# Side-chain swaps in a minibinder against an HxlR-type helix-turn-helix protein

The target was an HTH hxlR-type domain-containing protein from the Terrabacteria group.

Target sequence: MAALQLCPKFEHAVHILGKRWTGLILWTLMSGPKRFSEIEAVIPVSGRLLSERLKELESEGLVTREVFPEVPVRVVYSLTPKGQAMEPILAAIQKWAERWG

Starting binder, 74 residues: NKLAILIQYIFKLIRKLRRYIREHGHEEEEDEEGGGIAAYYAYVPYLSDLIRLNLHYLFENFSEEEIMRYLRSQ

Predicted complex (target, then binder):
């Protein structure tokens, strides 16, 4: 096998999850679609940084934004199937943290 | 009812966007993740898009007369 060098795909995945708030945003969305304000209420992240993280997660195909024509217009963020597939990883992190943190 | 809710929300978003631009429009303090200028360029379009979506709904669902009558009553 190659030495213990990180493959580009693994390195990219770790980079995504390693950004502050990304794991918590994904974890928050595991319970269903959320409005921007609902995510802000749970995570101590600025709206500025949250918008950046959500834009990044959309570009990575992990999160999708849906618009519903209500009053006021309802915009929600939800996990794509790719994003939902992160659940076992985040659950493992939570279990590790509960045991060792 | 819907007209008032919608217009009040649009004004709230506009005030938030204006305040943000006034306070952060030419620079942003970098946070631990390097969220300065990149965060600005994500947040301004986010707020602008919300405003645009609600304005679109407003003009598609209410006549100019209805909108102006409400605005004059404020």
């Amino acid at each position: 096998m190659a030495a213990l060098q990180l493959c580009p795909k693994f390195e990219h995945a770790v980079h995504i999850l390693g950004k502050r708030w990304t794991g918590l945003i994904l974890w928050t969305l595991m319970s269903g679609p959320k409005r921007f304000s609902e995510i802000e209420a749970v995570i101590p992240v600025s709206g500025r940084l949250l918008s950046e993280r959500l834009k990044e997660l959309e570009s990575e195909g992990l999160v999708t934004r849906e618009v519903f024509p209500e009053v006021p217009v309802r915009v929600v963020y939800s996990l794509t199937p790719k994003g939902q597939a992160m659940e076992p990883i985040l659950a493992a992190i939570q279990k590790w943290a509960e045991r060792w943190g | 009812n819907k007209l008032a809710i919608l217009i009040q929300y649009i004004f709230k978003l506009i005030r938030k966007l204006r305040r943000y631009i006034r306070e952060h429009g030419h620079e942003e303090e970098e946070d631990e993740e390097g969220g300065g200028i990149a965060a600005y360029y994500a947040y301004v379009p986010y707020l602008s898009d919300l405003i645009r979506l609600n304005l679109h709904y407003l003009f598609e669902n209410f006549s100019e007369e209805e909108i102006m009558r409400y605005l004059r009553s404020q």

The target site combined a helical face, including Phe36, Arg48, Ser51 and Glu52, with strands bearing Arg65, Val67 and Val75, and a loop from Pro69 to Val73. The binder's first helix lay mainly against that loop, its second helix crossed the site, and the connection between them reached target Arg20. All structures and binding effects here were computed, not measured, and may be mistaken.

## Variant 1: E33D + Y46K

Binder Glu33, in the connecting loop, formed a salt bridge with target Arg20, while Tyr46 in helix 2 packed against target Phe36. The variant was disfavored by the calculation and had no reliable pose. Losing an aromatic pairing was a plausible cause, but the swaps could not be separated.

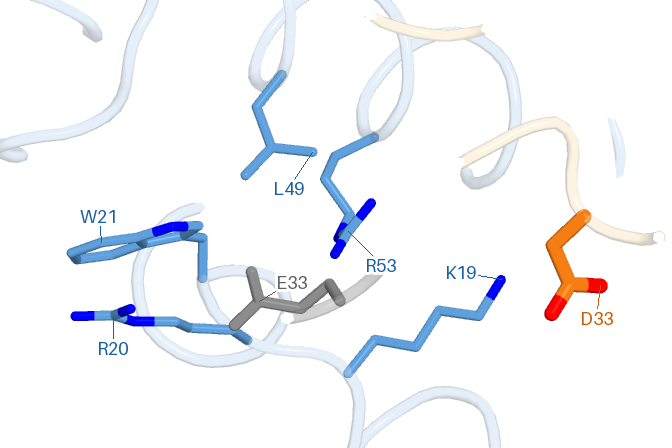
E33D on the earlier design's pose near target Arg20 and Arg53, with the old side chain gray, the new one orange and target residues blue. Here and below, any dashes link polar atoms that lie close in one sampled model; the description keeps to bonds found in a majority of the models.

## Variant 2: E33D + S48T

The swap at Glu33, partner of target Arg20, was combined with one at binder Ser48, a helix 2 residue without a lasting contact. Predicted binding was essentially unchanged, so the starting design remained the running best. Asp33 still touched Arg20, without the salt bridge, and Thr48 made no steady contact. New backbone hydrogen bonds, from binder Asp33 to target Arg53 and binder Gly35 to target Arg48, may have compensated.

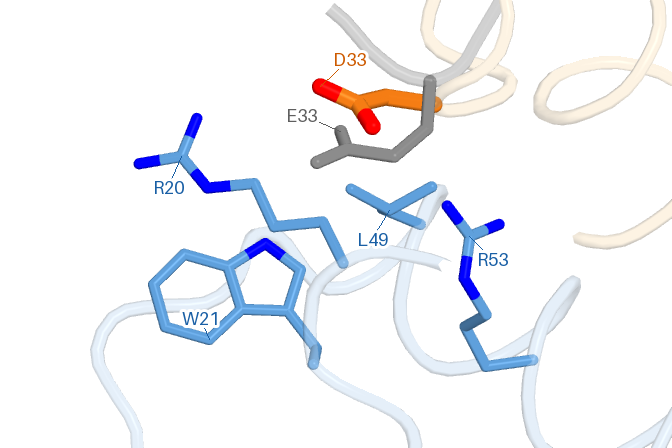
E33D beside target Arg20, Trp21, Leu49 and Arg53.

## Variant 3: Y46K + H56D

Both swaps lay in binder helix 2, where Tyr46 met target Phe36 and His56 had no stable partner. This pair underperformed in silico, and its placement was uncertain. Suspicion fell on Y46K, which put a flexible, charged chain where a ring had met a ring.

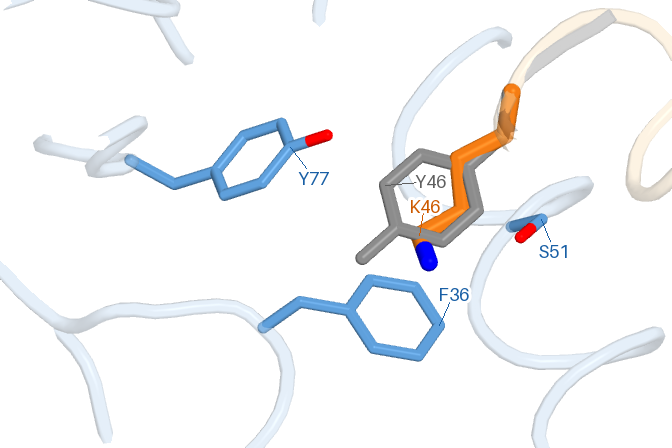
Y46K with target Phe36, Ser51 and Tyr77.

## Variant 4: Y46K + E64F

Binder Tyr46, against target Phe36, was replaced along with Glu64, which sat in helix 3 without touching the target consistently. The variant was expected to be a weaker binder. Again no dependable pose emerged, strengthening the inference that lysine suited this aromatic patch poorly.

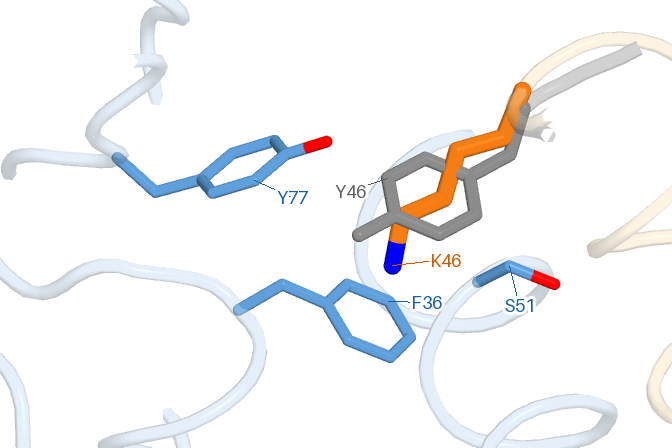
Y46K on the earlier design's pose, near target Phe36, Ser51 and Tyr77.

## Variant 5: E33D

Alone, this swap shortened the binder's acidic side chain facing target Arg20 by one methylene. The calculation showed no clear preference, and the swap was not kept. Asp33 preserved both the packing and the salt bridge, suggesting that the loop could accommodate either acid and that Y46K had caused the decline in variant 1.

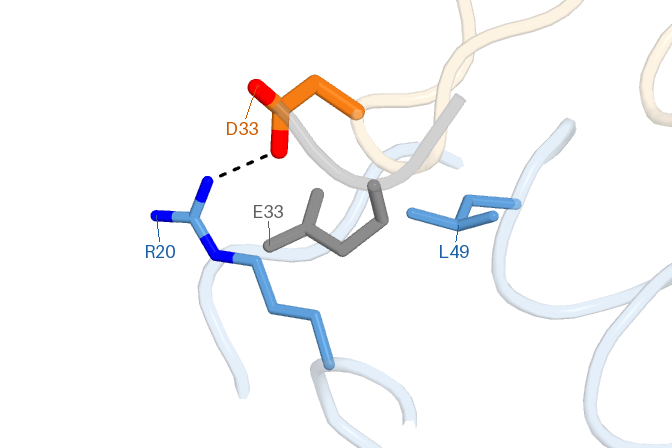
E33D near target Arg20 and Leu49, with the old binder laid onto the new pose.

## Variant 6: H56D + E64F

Neither binder His56 in helix 2 nor Glu64 in helix 3 had a steady target contact. Together the swaps were predicted to improve binding, and this variant became the running best. The new residues made no steady contacts either, so the interface did not explain the gain, and neither swap could be credited individually.

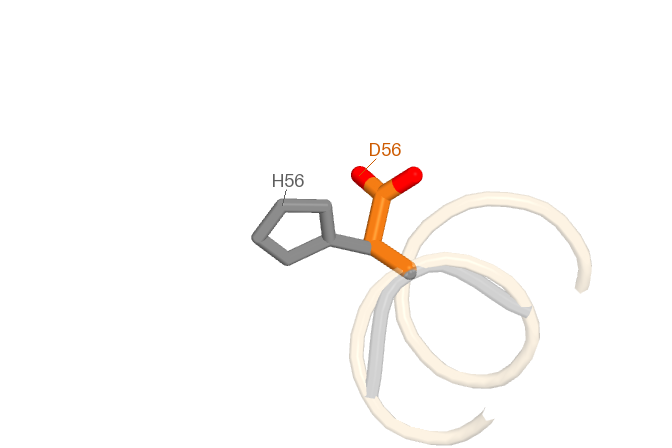
H56D, with no target residue near enough to draw.

## Variant 7: E33D + Y46K

In the new running best, binder Glu33 paired with target Arg20, and Tyr46 rested on target Phe36 and Ser51. The variant underperformed badly in silico and could not be placed with confidence. Since E33D had been tolerated alone, the loss of the tyrosine's packing was again the likelier cause.

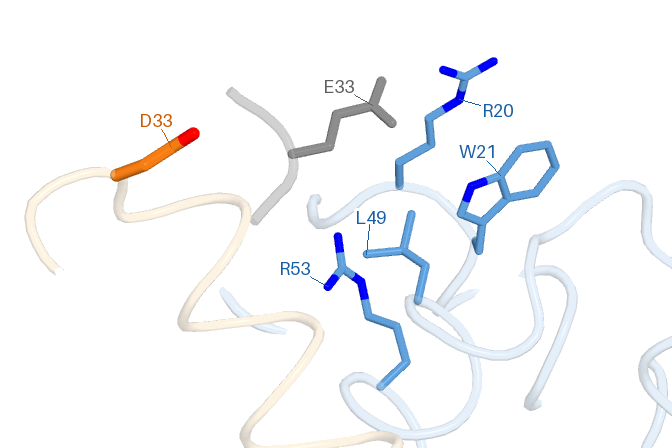
E33D on the earlier design's pose, beside target Arg20, Trp21, Leu49 and Arg53.

## Variant 8: Y20F + A39G

Binder Tyr20 in helix 1 and Ala39 in helix 2 both packed against target Arg48. The modelled interface improved, and both swaps were carried forward. Phe20 kept its contact, while binder Gly39 and Gly35 gained backbone hydrogen bonds to target Glu52. Removing a methyl group may have let the main chain approach that carboxylate, although Y20F could also have contributed.

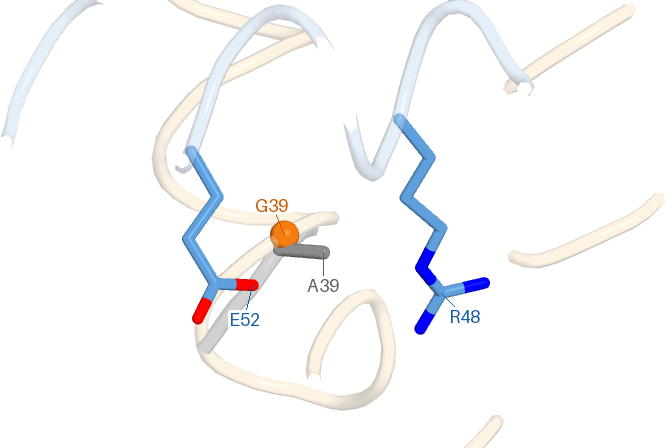
A39G with target Arg48 and Glu52.

## Variant 9: L6Y + Y43F

Binder Leu6 in helix 1 touched target Val71, and Tyr43 in helix 2 lay against target Phe36, Gly47, Arg48 and Ser51. The calculation strongly disfavored this variant and gave no trustworthy pose. A bulky ring at position 6, the missing hydroxyl at position 43, or both could have been responsible.

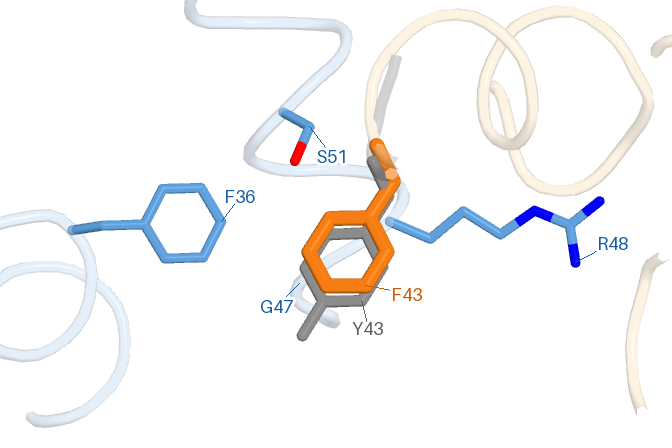
Y43F among target Phe36, Gly47, Arg48 and Ser51.

## Variant 10: Y9I + G34S

Binder Tyr9 in helix 1 packed on target Pro72, while Gly34 in the loop only grazed target Leu49 and Glu52. The modelled interface deteriorated sharply. Ile9 still reached Pro72 and Ser34 brushed target Ser46, Arg48 and Leu49, but binder Gly35 lost its backbone hydrogen bonds to target Arg48 and Glu52. Serine may have restricted the loop's shape, and isoleucine lacked a flat face to lay against proline.

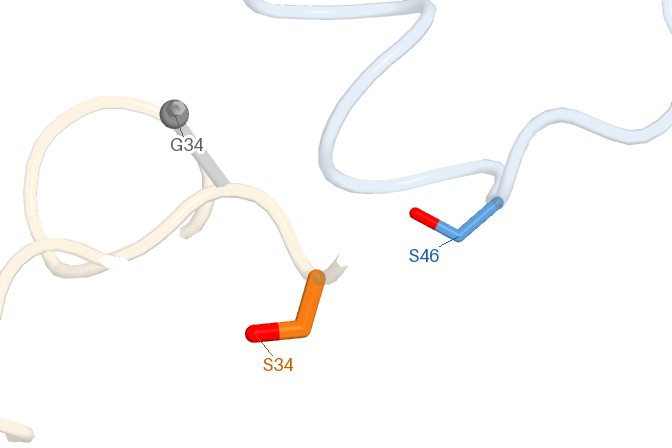
G34S near target Ser46, with the old binder laid onto the new pose.

## Variant 11: K2I

Binder Lys2, near the start of helix 1, leaned on target Val71. This single swap was predicted to impair binding severely, leaving no credible pose. Lysine can pack with its hydrocarbon stem while keeping its charge in water, which a short, branched isoleucine cannot imitate. Even so, one contact hardly explained so large an effect.

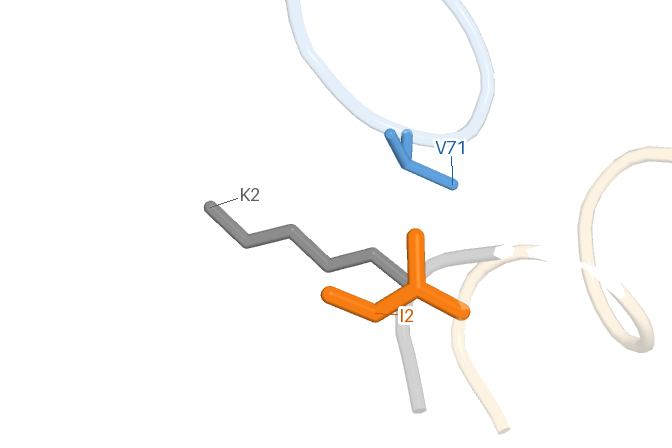
K2I next to target Val71.

## Variant 12: G39A + L50E

In binder helix 2, the Gly39 backbone bonded to target Glu52, and Leu50 packed against target Val75. The variant was expected to be a much weaker binder. Ala39 returned to target Arg48, and Glu50 scarcely reached Val75. Binder Tyr43 gained a backbone hydrogen bond to target Ser51, but those from Gly39 and Gly35 to target Glu52, and from Gly36 to target Arg48, disappeared. Both the restored methyl and a charge beside valine probably carried a cost.

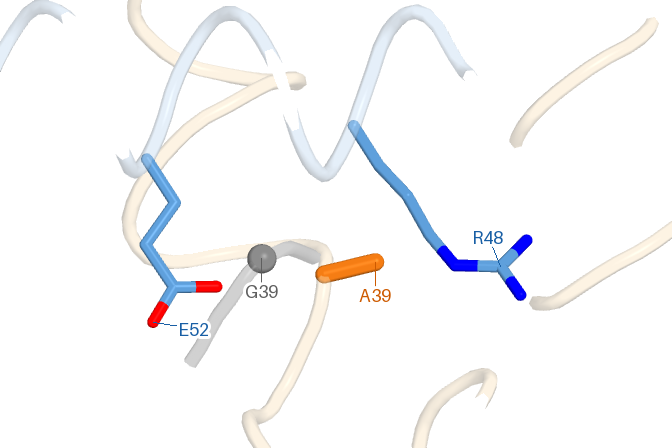
G39A with target Arg48 and Glu52.

## Variant 13: P45D

Binder Pro45 lay within helix 2 and had no persistent target contact. The variant outperformed the running best by a wide margin in silico and replaced it. Asp45 formed a salt bridge with target Lys55, the likely source of the gain. Restoring the backbone NH that proline lacks may also have steadied the helix.

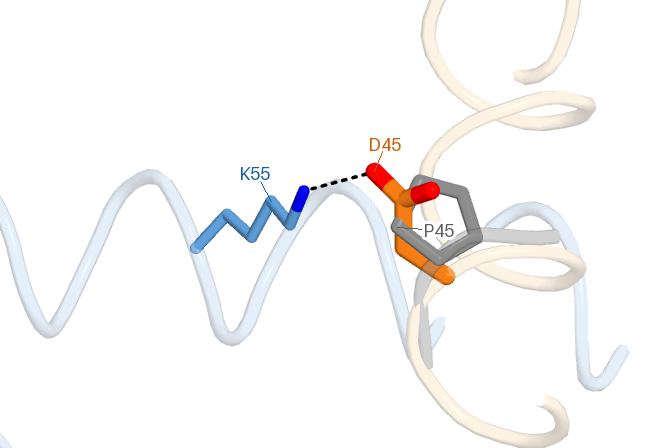
P45D beside target Lys55.

## Variant 14: F20M + L50Q

Binder Phe20 packed on target Arg48, and Leu50 on target Val75. Swapping both was predicted to impair binding. Met20 and Gln50 kept those partners, and binder Leu53 gained a contact with target Val73, but binder Gly35 and Gly36 lost their backbone hydrogen bonds to target Arg48. Methionine may have supported the arginine less well than a ring, or polar glutamine may have matched valine poorly.

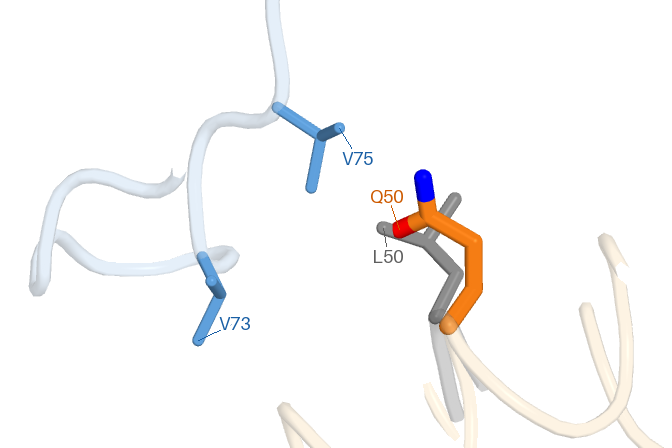
L50Q near target Val73 and Val75.

## Variant 15: K16N

Binder Lys16 in helix 1 had no regular partner on the target. The variant performed about equally in silico and was not retained. Asn16 likewise made no steady contact, consistent with a peripheral position, and a new backbone hydrogen bond from binder Gly25 to target Arg48 brought no evident benefit.

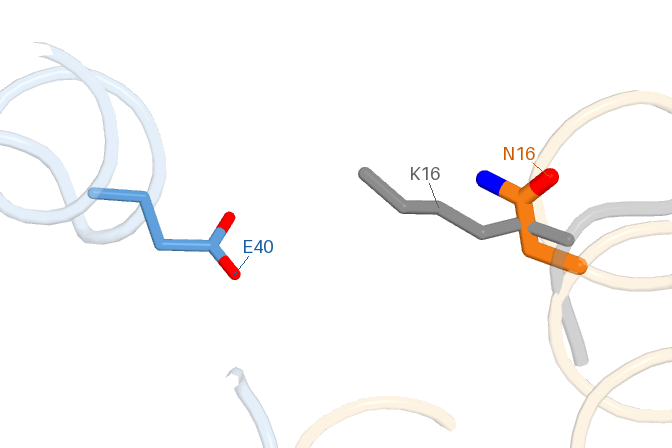
K16N with target Glu40.

## Variant 16: Y43T + Y57N

In binder helix 2, Tyr43 covered target Phe36, Gly47, Arg48 and Ser51, while Tyr57 covered target Pro69, Val71 and Val73. The modelled interface deteriorated. Thr43 hydrogen-bonded to target Ser51, and Asn57 bonded to the backbone of target Glu70 while still touching Val73. Binder Ile5 slid from target Val71 to Pro72, and the binder's loop rearranged its hydrogen bonds. Small polar groups apparently could not replace the broad packing of the rings.

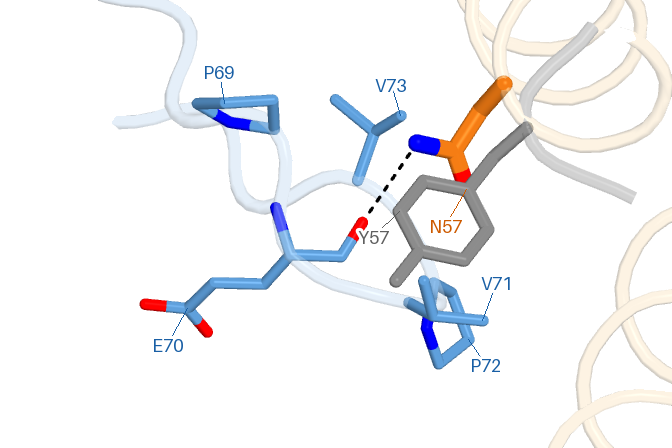
Y57N against the target loop from Pro69 to Val73.

## Variant 17: Y9E + F20M

In binder helix 1, Tyr9 rested on target Pro72 and Phe20 on target Arg48. The pair was disfavored by the calculation. Both contacts survived and binder Leu53 reached target Val73, but binder Gly36 lost its backbone hydrogen bond to Arg48. That bond had also vanished in variant 14, hinting at F20M, though glutamate was also an unpromising partner for proline.

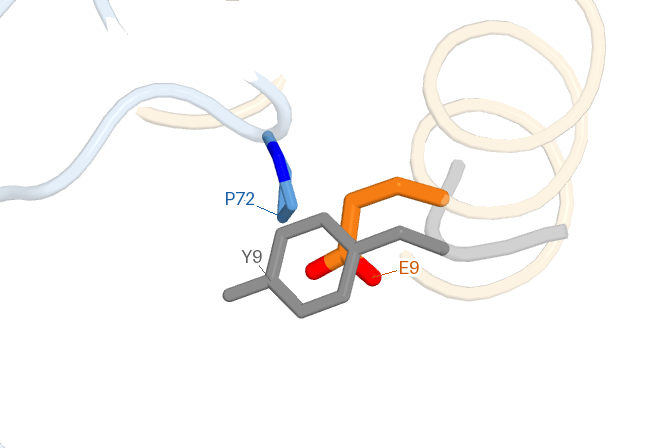
Y9E next to target Pro72.

## Variant 18: L6F

Binder Leu6 in helix 1 packed against target Val71. With phenylalanine there, the design was expected to be a far weaker binder. Phe6 touched both Val71 and Pro72 of the target, but binder Phe20 lost target Arg48 and Tyr57 lost Val71. The larger ring probably displaced other parts of the interface, which suggested that L6Y could have contributed to the result of variant 9.

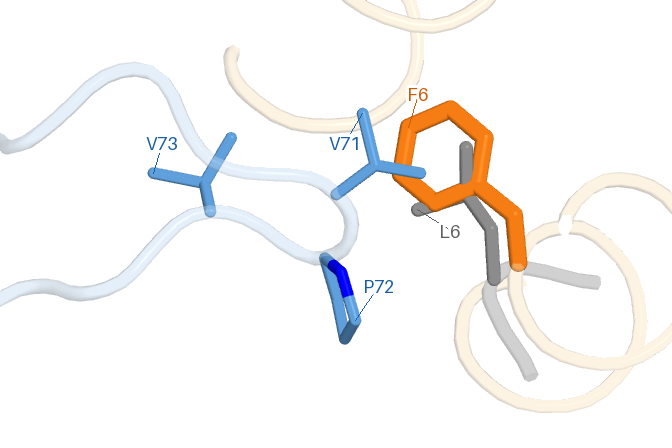
L6F with target Val71, Pro72 and Val73.

## Variant 19: E28F + Y40F

Binder Glu28 in the loop and Tyr40 in helix 2 each made only glancing contact with target Arg48. Predicted binding stayed about level, and the running best stood. Phe28 remained marginal, while Phe40 packed on Arg48 and binder Glu27 gained a backbone hydrogen bond to it. Extra contacts apparently added little around an arginine that was already well engaged.

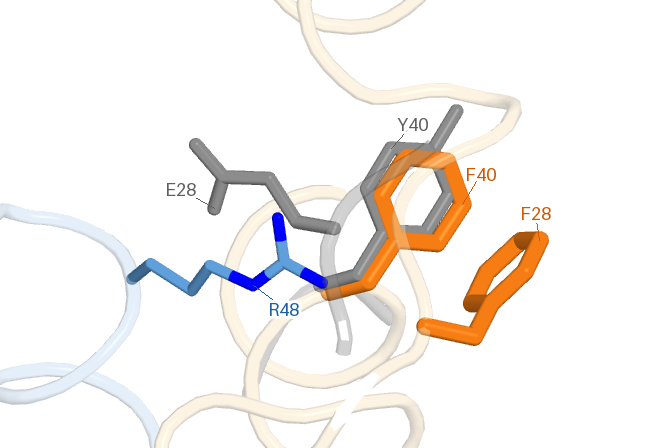
Y40F and E28F around target Arg48.

## The final design

The best design overall was variant 13, carrying Y20F + A39G + P45D + H56D + E64F. It had a confidently modelled interface and was expected to be a much stronger binder than the starting design.

Final sequence: NKLAILIQYIFKLIRKLRRFIREHGHEEEEDEEGGGIAGYYAYVDYLSDLIRLNLDYLFENFSFEEIMRYLRSQ

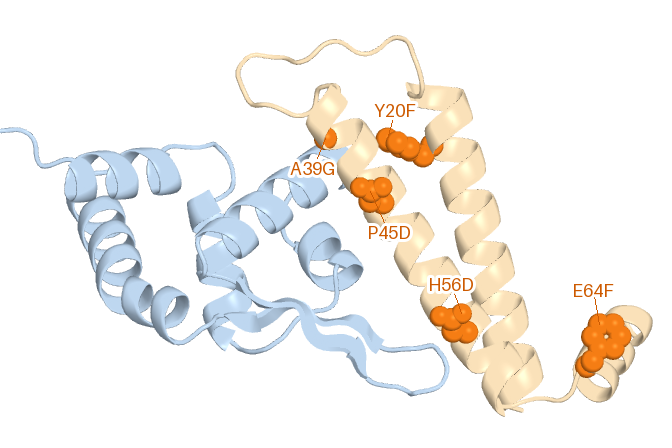
The final complex, with the target pale blue, the binder pale orange and the changed side chains as orange spheres.

## What the predictions favored for this target

The predictions favored acidic binder residues opposite the target's basic ones. Asp45 against target Lys55 gave the clearest single gain, and either acid served at position 33 near target Arg20. Binder Asp49 paired with target Arg65 but was never varied.

Favored designs kept binder Tyr43 and Tyr46 by target Phe36, Phe20 on target Arg48, and Tyr9 and Tyr57 on the target's Pro69–Val73 loop. They also kept Leu50 on target Val75, and glycines at positions 34–36 and 39, where the binder's backbone approached target Arg48 and Glu52. Most of this evidence came from paired swaps, so individual contributions remained uncertain.

The calculations argued against lysine at binder position 46, polar residues at position 50, and trading the interface rings for smaller or more flexible chains. Added hydrophobicity was no general remedy: beside target Val71, Lys2 was strongly preferred to isoleucine and Leu6 to phenylalanine.